User: The target is mitochondrial elongation factor Ts from Dictyostelium discoideum.

Target sequence: PTELVVQLRKKTQSPVQECKKALQASNNDMDGAIKWLLEKGKATAEKLKSRVSAEGIISVLVDSGSGKAVILEMNSETDFVSRGDIFRNLARDISKATLSNPISGGKLAENGILELDPTQVENIYPIKINITNEDGVAEEMTIKDSIVRIVSKLRENIVIRRASFIQPLNNNNNNSKSYISSYAHDSTSEKKDVGRLGSIVQFEYQGDCNNMNSLKEFANQLAIHIVSNSPSVVTVNDIPSSVLEECKNNNKNPESLYDDMVLYEQSYMYSPDHSVKQYLEILSEKLGIKNLSVKTFRRYAIGETAERV

Starting nanobody, numbered sequentially along the chain: QLQLVESGGGLVQAGGSMRLSCAASGTFSEYAMGWHRQAPGKQRELVARIYSGSTDYDDSVKGRFTISRDNTKNTVYLQMNSLKVEDTAVYYCAAGEYFGYDSGYEYDYWGQGTQVTVSS

The two are predicted to dock like this:
Amino acid sequence: PTELVVQLRKKTQSPVQECKKALQASNNDMDGAIKWLLEKGKATAEKLKSRVSAEGIISVLVDSGSGKAVILEMNSETDFVSRGDIFRNLARDISKATLSNPISGGKLAENGILELDPTQVENIYPIKINITNEDGVAEEMTIKDSIVRIVSKLRENIVIRRASFIQPLNNNNNNSKSYISSYAHDSTSEKKDVGRLGSIVQFEYQGDCNNMNSLKEFANQLAIHIVSNSPSVVTVNDIPSSVLEECKNNNKNPESLYDDMVLYEQSYMYSPDHSVKQYLEILSEKLGIKNLSVKTFRRYAIGETAERV
Amino acid sequence: QLQLVESGGGLVQAGGSMRLSCAASGTFSEYAMGWHRQAPGKQRELVARIYSGSTDYDDSVKGRFTISRDNTKNTVYLQMNSLKVEDTAVYYCAAGEYFGYDSGYEYDYWGQGTQVTVSS
């Protein structure tokens, strides 16, 4: 029985007391005990499902080779859980899986970014993904089962709130090249891949860049600028008509929205005498390329949906 | 069964510092670890906890106390700075698989405690 408990705990990452209960309920049959723990975890997750999960992390991941990126928000009830390695590593593994697998469905937003609602991430869950356990060993399981397991251990409701996916550029224009950068703000992490704020940014340009290191540095800096300055659209023309109409109905000048909402109109954080648009033009010329532009971006902040008025 | 032994308590002047240690009888990396304290006539209260790289502190000690762990020595520590008379208590080390909110104050394993006395 003690050896079976150790084996079961290693296989399932379940608490010792639950492993003991599972073996007792299964007459020390290992396969039966594993099934018992899974069903217990599903029941626990269902009971906790209605709890408010307003804490969490943002995970960002770029695959430069395929031209894809993802930004994902995963929530917990407390920041104690969300700061933990188990929680953060799960978010990383899920993000990796979304980049490695075809995603069907989702809502195509303006500028070509794919928005994944929570049920669509769960629709990926029949696909087994590699989850790194506490021993550093990869295990295959669905996203749904991995969340169920961690919920049963941590006793908090854990949800994927939202995700956005950048797709590769349509290459009908053979002269167009792209680069994607990302940033996640977390004062305790050098990887910059998980944090409480995050962004992904897709750039497009033509021609041969004479200094890729400078382009990469700018791209990383713009991702930071986006986190810090909270734009919601790239250009003035991207402002939703409903927002413009509300502004006019309240007798406000639409130009009052530009500094708050429009990336290209914001003062560039790393060269404040220039707007972002002006700086893109300067950098294009310096790098020997044409039409360096932001194709699309997303910015996530924990709790921003609860703060909307 | 995991056994926990606290050490490092004693008498200290207010404003002083002290470090408590909790040695575990075996590998404890998978457990949530915590320090609790119980002053005379009061209920035991959580002081600090550590799990999976995350730490958390009672408001009364935040900024003054630091919990840490060394998995190679199977030891968890509580560094206590700027001690106040109100910090006088028996300090207990605890370990549990469920360091969550649903189980409340229940831990699987507890040490015997070490006395910390802060004099004015």

Model: All structures and binding effects here are computed with a model rather than measured.

User: Binder S52, in CDR2, rests against target G84 and I86 and hydrogen-bonds to the backbone of D85 and I86. True or false: the S52->N variant and the starting design bind about equally?

Model: True, as predicted, so the start remains the baseline. Asparagine adds packing on target D85 but loses the side-chain hydrogen bond to its backbone, and the pose shifts. Gains and losses probably cancel.

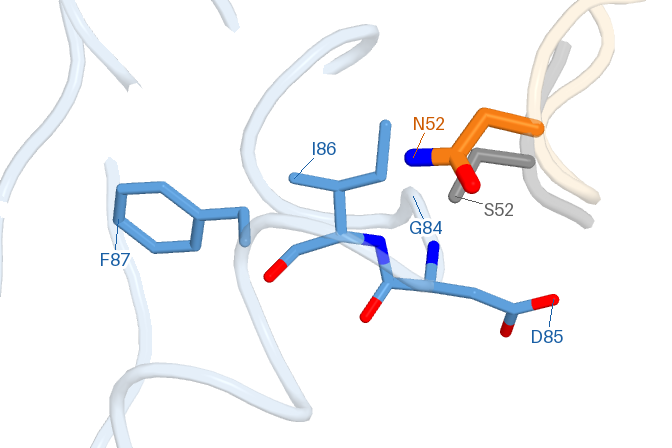
S52->N beside target G84, D85, I86 and F87, with the old side chain gray, the new one orange and target residues blue. Throughout, dashed lines are the polar contacts of just the one model drawn; the text goes by what most predictions agree on, which may be fewer bonds.

User: Binder F99, in CDR3, lies against target F80. What is the expected effect of F99->V?

Model: It is expected to enhance binding greatly, and this variant becomes the baseline. Valine only grazes target R155, but the binder settles differently: its Y98 reaches target F80 and L154, and its Y101 also meets F80. Removing the phenyl ring may make room for these tyrosines.

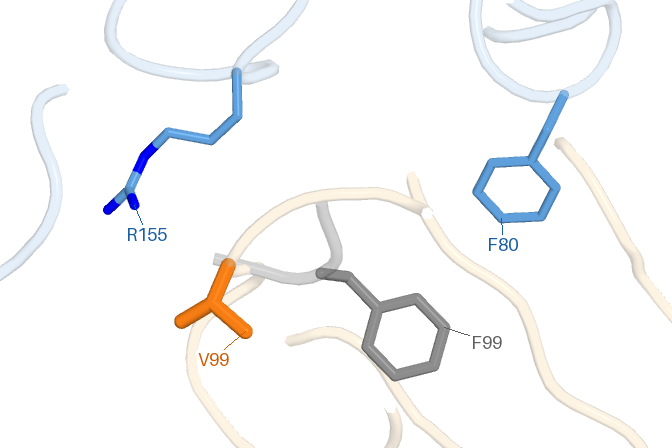
F99->V with target F80 and R155.

User: Binder Y51, in CDR2, touches target F80 and I86, while Y107, in CDR3, has no lasting contact. Give a verdict on Y51->F with Y107->W: tighter, looser or the same?

Model: Looser, by prediction, so the baseline stands. F51 keeps both partners and adds target L154, W107 remains unengaged, and binder E97 loses its packing on target V16. These contacts do not clearly explain the decline, and neither mutation is isolated.

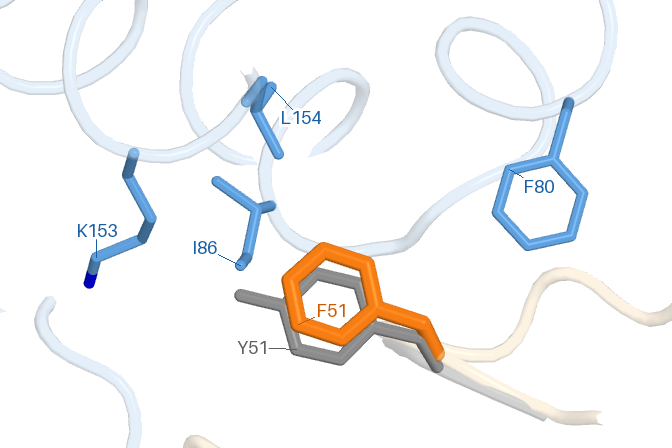
Y51->F among target F80, I86, K153 and L154.

User: Binder E30, in CDR1, forms a salt bridge with target K153. In CDR2, S54 touches and hydrogen-bonds to target F80 and R83, and the T55 backbone also bonds to R83. Good or bad for binding: E30->R, S54->Y and T55->E together?

Model: Very bad, in the prediction, and none is kept. The model cannot place this binder reliably, so its contacts are unknown. Arginine might repel target K153, and tyrosine might crowd a site suited to serine.

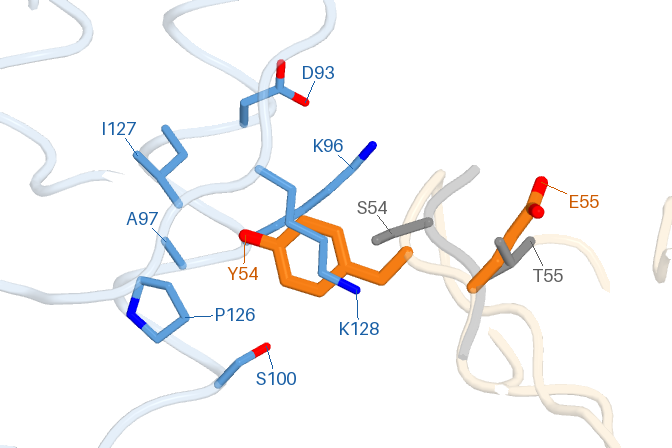
S54->Y and T55->E, with the old binder overlaid on the new pose, near target D93, K96, P126 and K128.

User: Binder E30 pairs with target K153, Y51 touches target F80 and I86, and A32, in CDR1, has no regular partner. Would you estimate that E30->D, A32->V and Y51->F together strengthen, weaken or preserve binding?

Model: They weaken it, by this estimate, and are dropped. D30 bridges to target R9 and K153 but sits near the negative E134. F51 trades target I86 for L154, V32 stays unengaged, and binder T55 loses its bond to target R83. Repulsion or the lost bond could contribute.

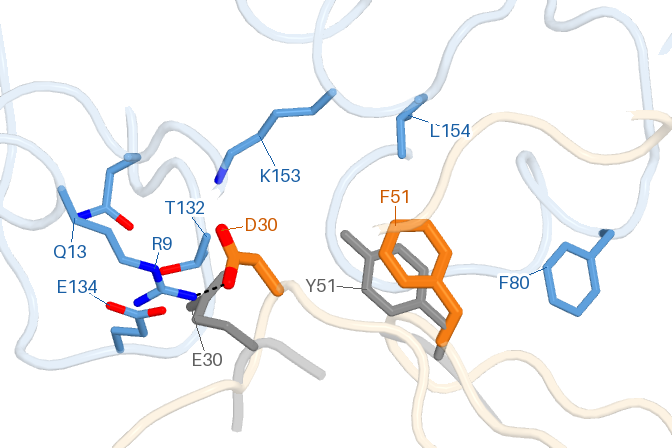
E30->D and Y51->F with target R9, F80, E134, K153 and L154.

User: Binder Y51 contacts target F80 and I86, and V99 brushes target R155. True or false: the variant with Y51->F and V99->I binds about as well as the baseline?

Model: False; it is predicted to bind worse, so the baseline holds. F51 adds target L154, I99 still only brushes R155, and binder E30 gains a salt bridge to target R9, while binder S54 loses its hydrogen bond to target R83. All three variants containing Y51->F decline, suggesting that the hydroxyl matters, though none tests it alone.

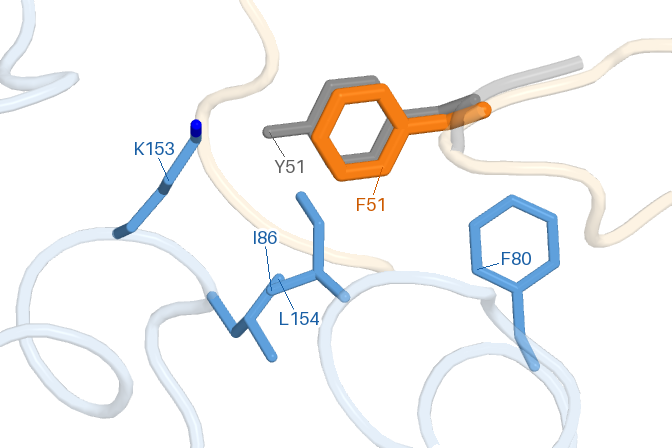
Y51->F beside target F80, I86, K153 and L154.

User: In CDR3, V99 skims target R155, while D102 and Y105 make no consistent contact. What is the expected effect of V99->M, D102->N and Y105->W?

Model: They are expected to enhance binding, and all three enter the baseline. M99 lies against target R155, W105 against target F80, and N102 lightly touches target T78. Binder E30 also gains a salt bridge to target R9. The longer methionine and broader tryptophan plausibly bury more surface, but the credit cannot be divided.

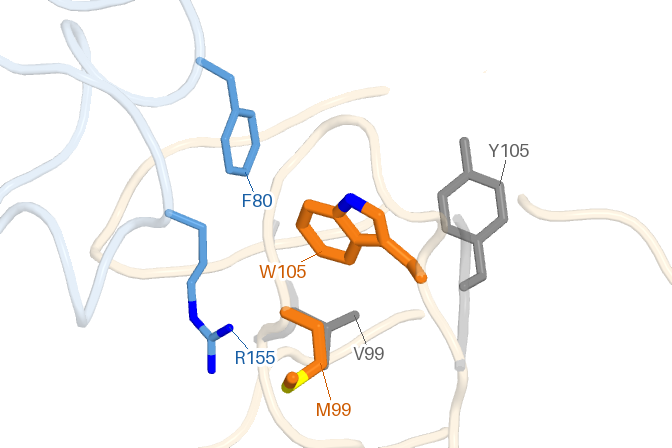
V99->M and Y105->W with target F80 and R155.

User: Binder Y98, in CDR3, sits against target F80 and L154. Your verdict on Y98->F: tighter, looser or the same?

Model: About the same, as modelled, so Y98 stays. Phenylalanine keeps both contacts, suggesting that the ring does the work here. Target R9 switches its salt bridge from binder E30 to E97.

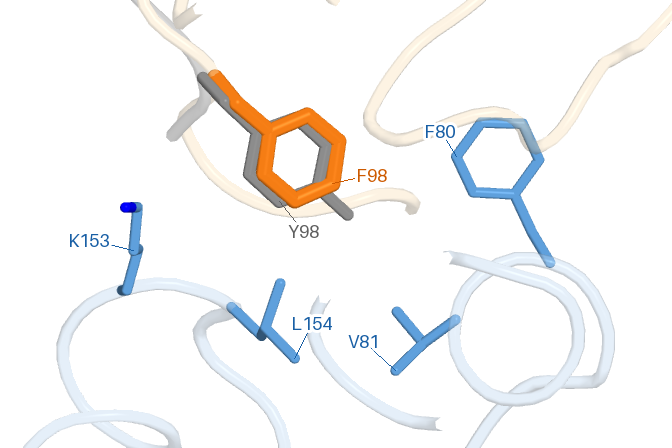
Y98->F among target F80, V81, K153 and L154.

User: Neither T27 nor A32, in CDR1, steadily touches the target. Good or bad for binding: T27->I with A32->V?

Model: Neither, by prediction, and the baseline is unchanged. Both new side chains remain without a steady partner, which probably explains it, although target R9 again passes from binder E30 to E97.

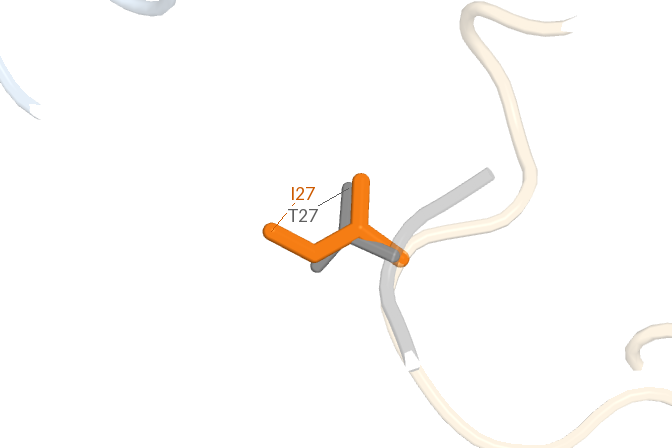
T27->I, with no target residue close enough to draw.

User: Binder G100, in CDR3, makes glancing contact with target L154 and R155. What is your best estimate: does G100->A strengthen, weaken or preserve binding?

Model: It weakens binding severely, by this estimate, so glycine stays. No dependable pose emerges to show why. The loop may need a backbone shape that favors glycine, or lack room for a methyl group.

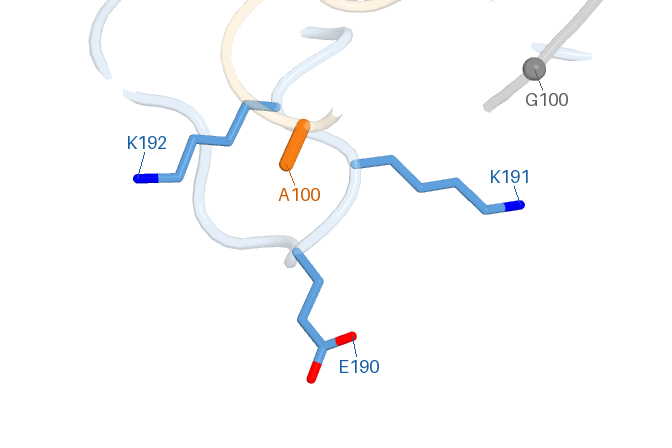
G100->A, with the old binder overlaid on the new pose, near target E190, K191 and K192.

User: Binder E30 now touches and forms a salt bridge with target R9, close to the like-charged target E134. True or false: the E30->D variant and the baseline bind about equally?

Model: False; the variant is predicted to bind slightly better and becomes the baseline. The shorter aspartate pairs with target K153 instead and no longer lies near E134, which may ease repulsion while retaining a salt bridge.

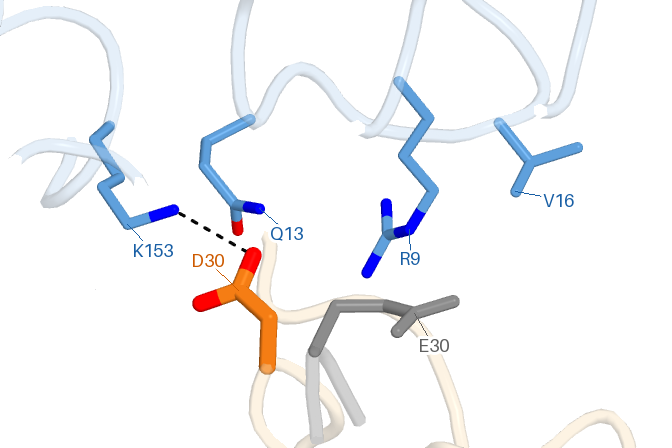
E30->D with target R9, Q13, V16 and K153.

User: Binder S54 hydrogen-bonds to target R83 and the F80 backbone. E97, in CDR3, rests on target P15 and bonds to the V16 backbone. What effect is expected from S54->Y with E97->V?

Model: They are expected to diminish binding sharply, and neither is kept. The binder's placement becomes uncertain. Tyrosine may not fit serine's space, and valine's side chain cannot hydrogen-bond, so either could be responsible.

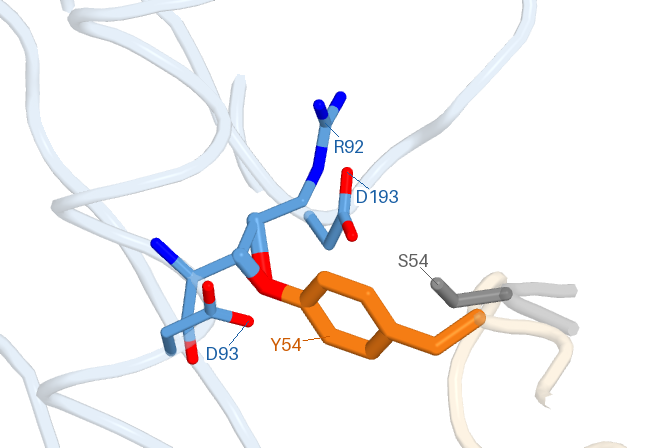
S54->Y, with the old binder overlaid on the new pose, near target R92, D93 and D193.

User: Binder D56, in CDR2, leans on target F80. Give a verdict on D56->L: tighter, looser or the same?

Model: Far looser, as computed, so D56 remains. Leucine might seem a natural partner for phenylalanine, yet the model finds no trustworthy pose, leaving the cause unclear. Aspartate's charge or shape may help organize CDR2.

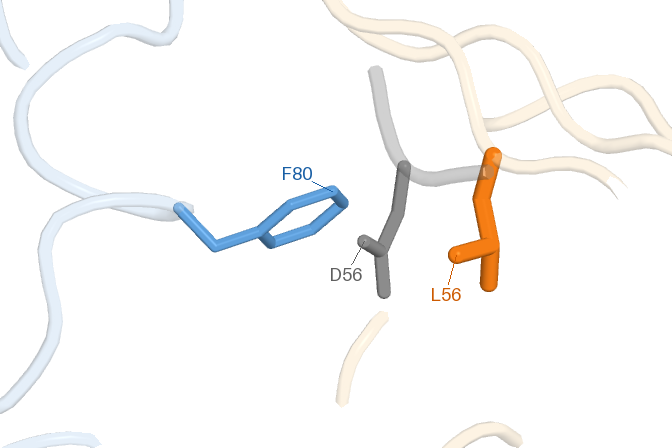
D56->L beside target F80.

User: Binder D30 pairs with target K153, and A32 has no stable contact. Good or bad for binding: D30->E with A32->V?

Model: Neither, according to the prediction, so the baseline stays. E30 keeps the bridge to target K153 and touches R9, while V32 remains unengaged. Either acid seems able to serve here.

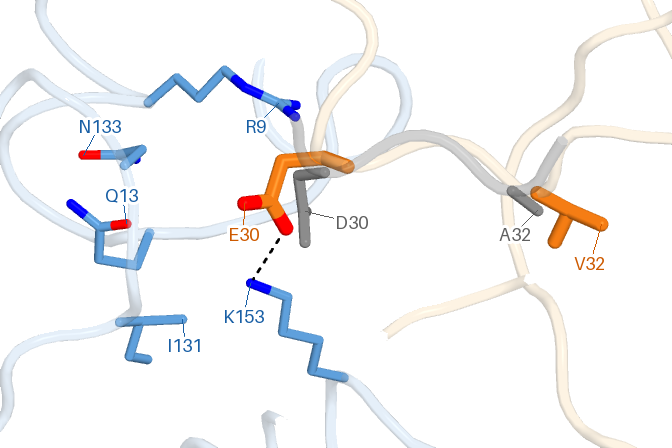
D30->E and A32->V with target R9, Q13, I131, N133 and K153.

User: Which design is best overall?

Model: The one carrying E30->D, F99->M, D102->N and Y105->W. It is predicted to bind far better than the start, with a confidently modelled interface.

Final sequence: QLQLVESGGGLVQAGGSMRLSCAASGTFSDYAMGWHRQAPGKQRELVARIYSGSTDYDDSVKGRFTISRDNTKNTVYLQMNSLKVEDTAVYYCAAGEYMGYNSGWEYDYWGQGTQVTVSS

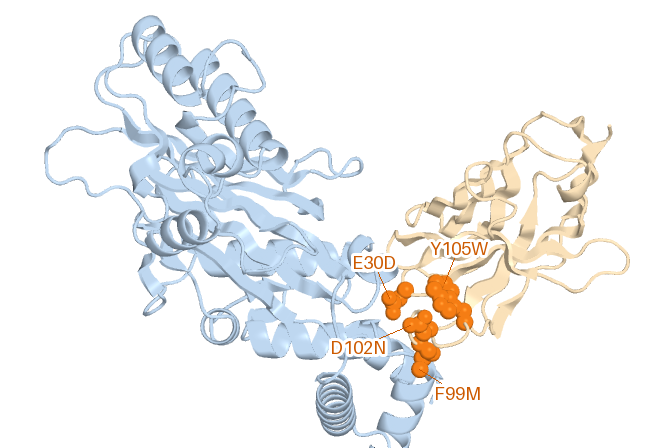
The final complex, with the target pale blue, the binder pale orange and side chains that differ from the start as orange spheres.

User: What does this target want from a binder?

Model: The predictions favor aromatic rings around target F80, supplied by binder Y51, Y101 and W105, with another at position 98 against target L154. In CDR2, they favor small polar residues: S52 bonding to the target's D85 and I86 backbone, S54 to target F80 and R83, and D56 beside F80. Binder position 99 does well with valine, or with methionine alongside N102 and W105. An acid at binder position 30 pairs with target K153, and binder E97 holds the target's V16 backbone.

They disfavor phenylalanine at binder position 99, alanine at 100 and leucine at 56. Y51->F and S54->Y also look worth avoiding, though that evidence comes only from combined mutations.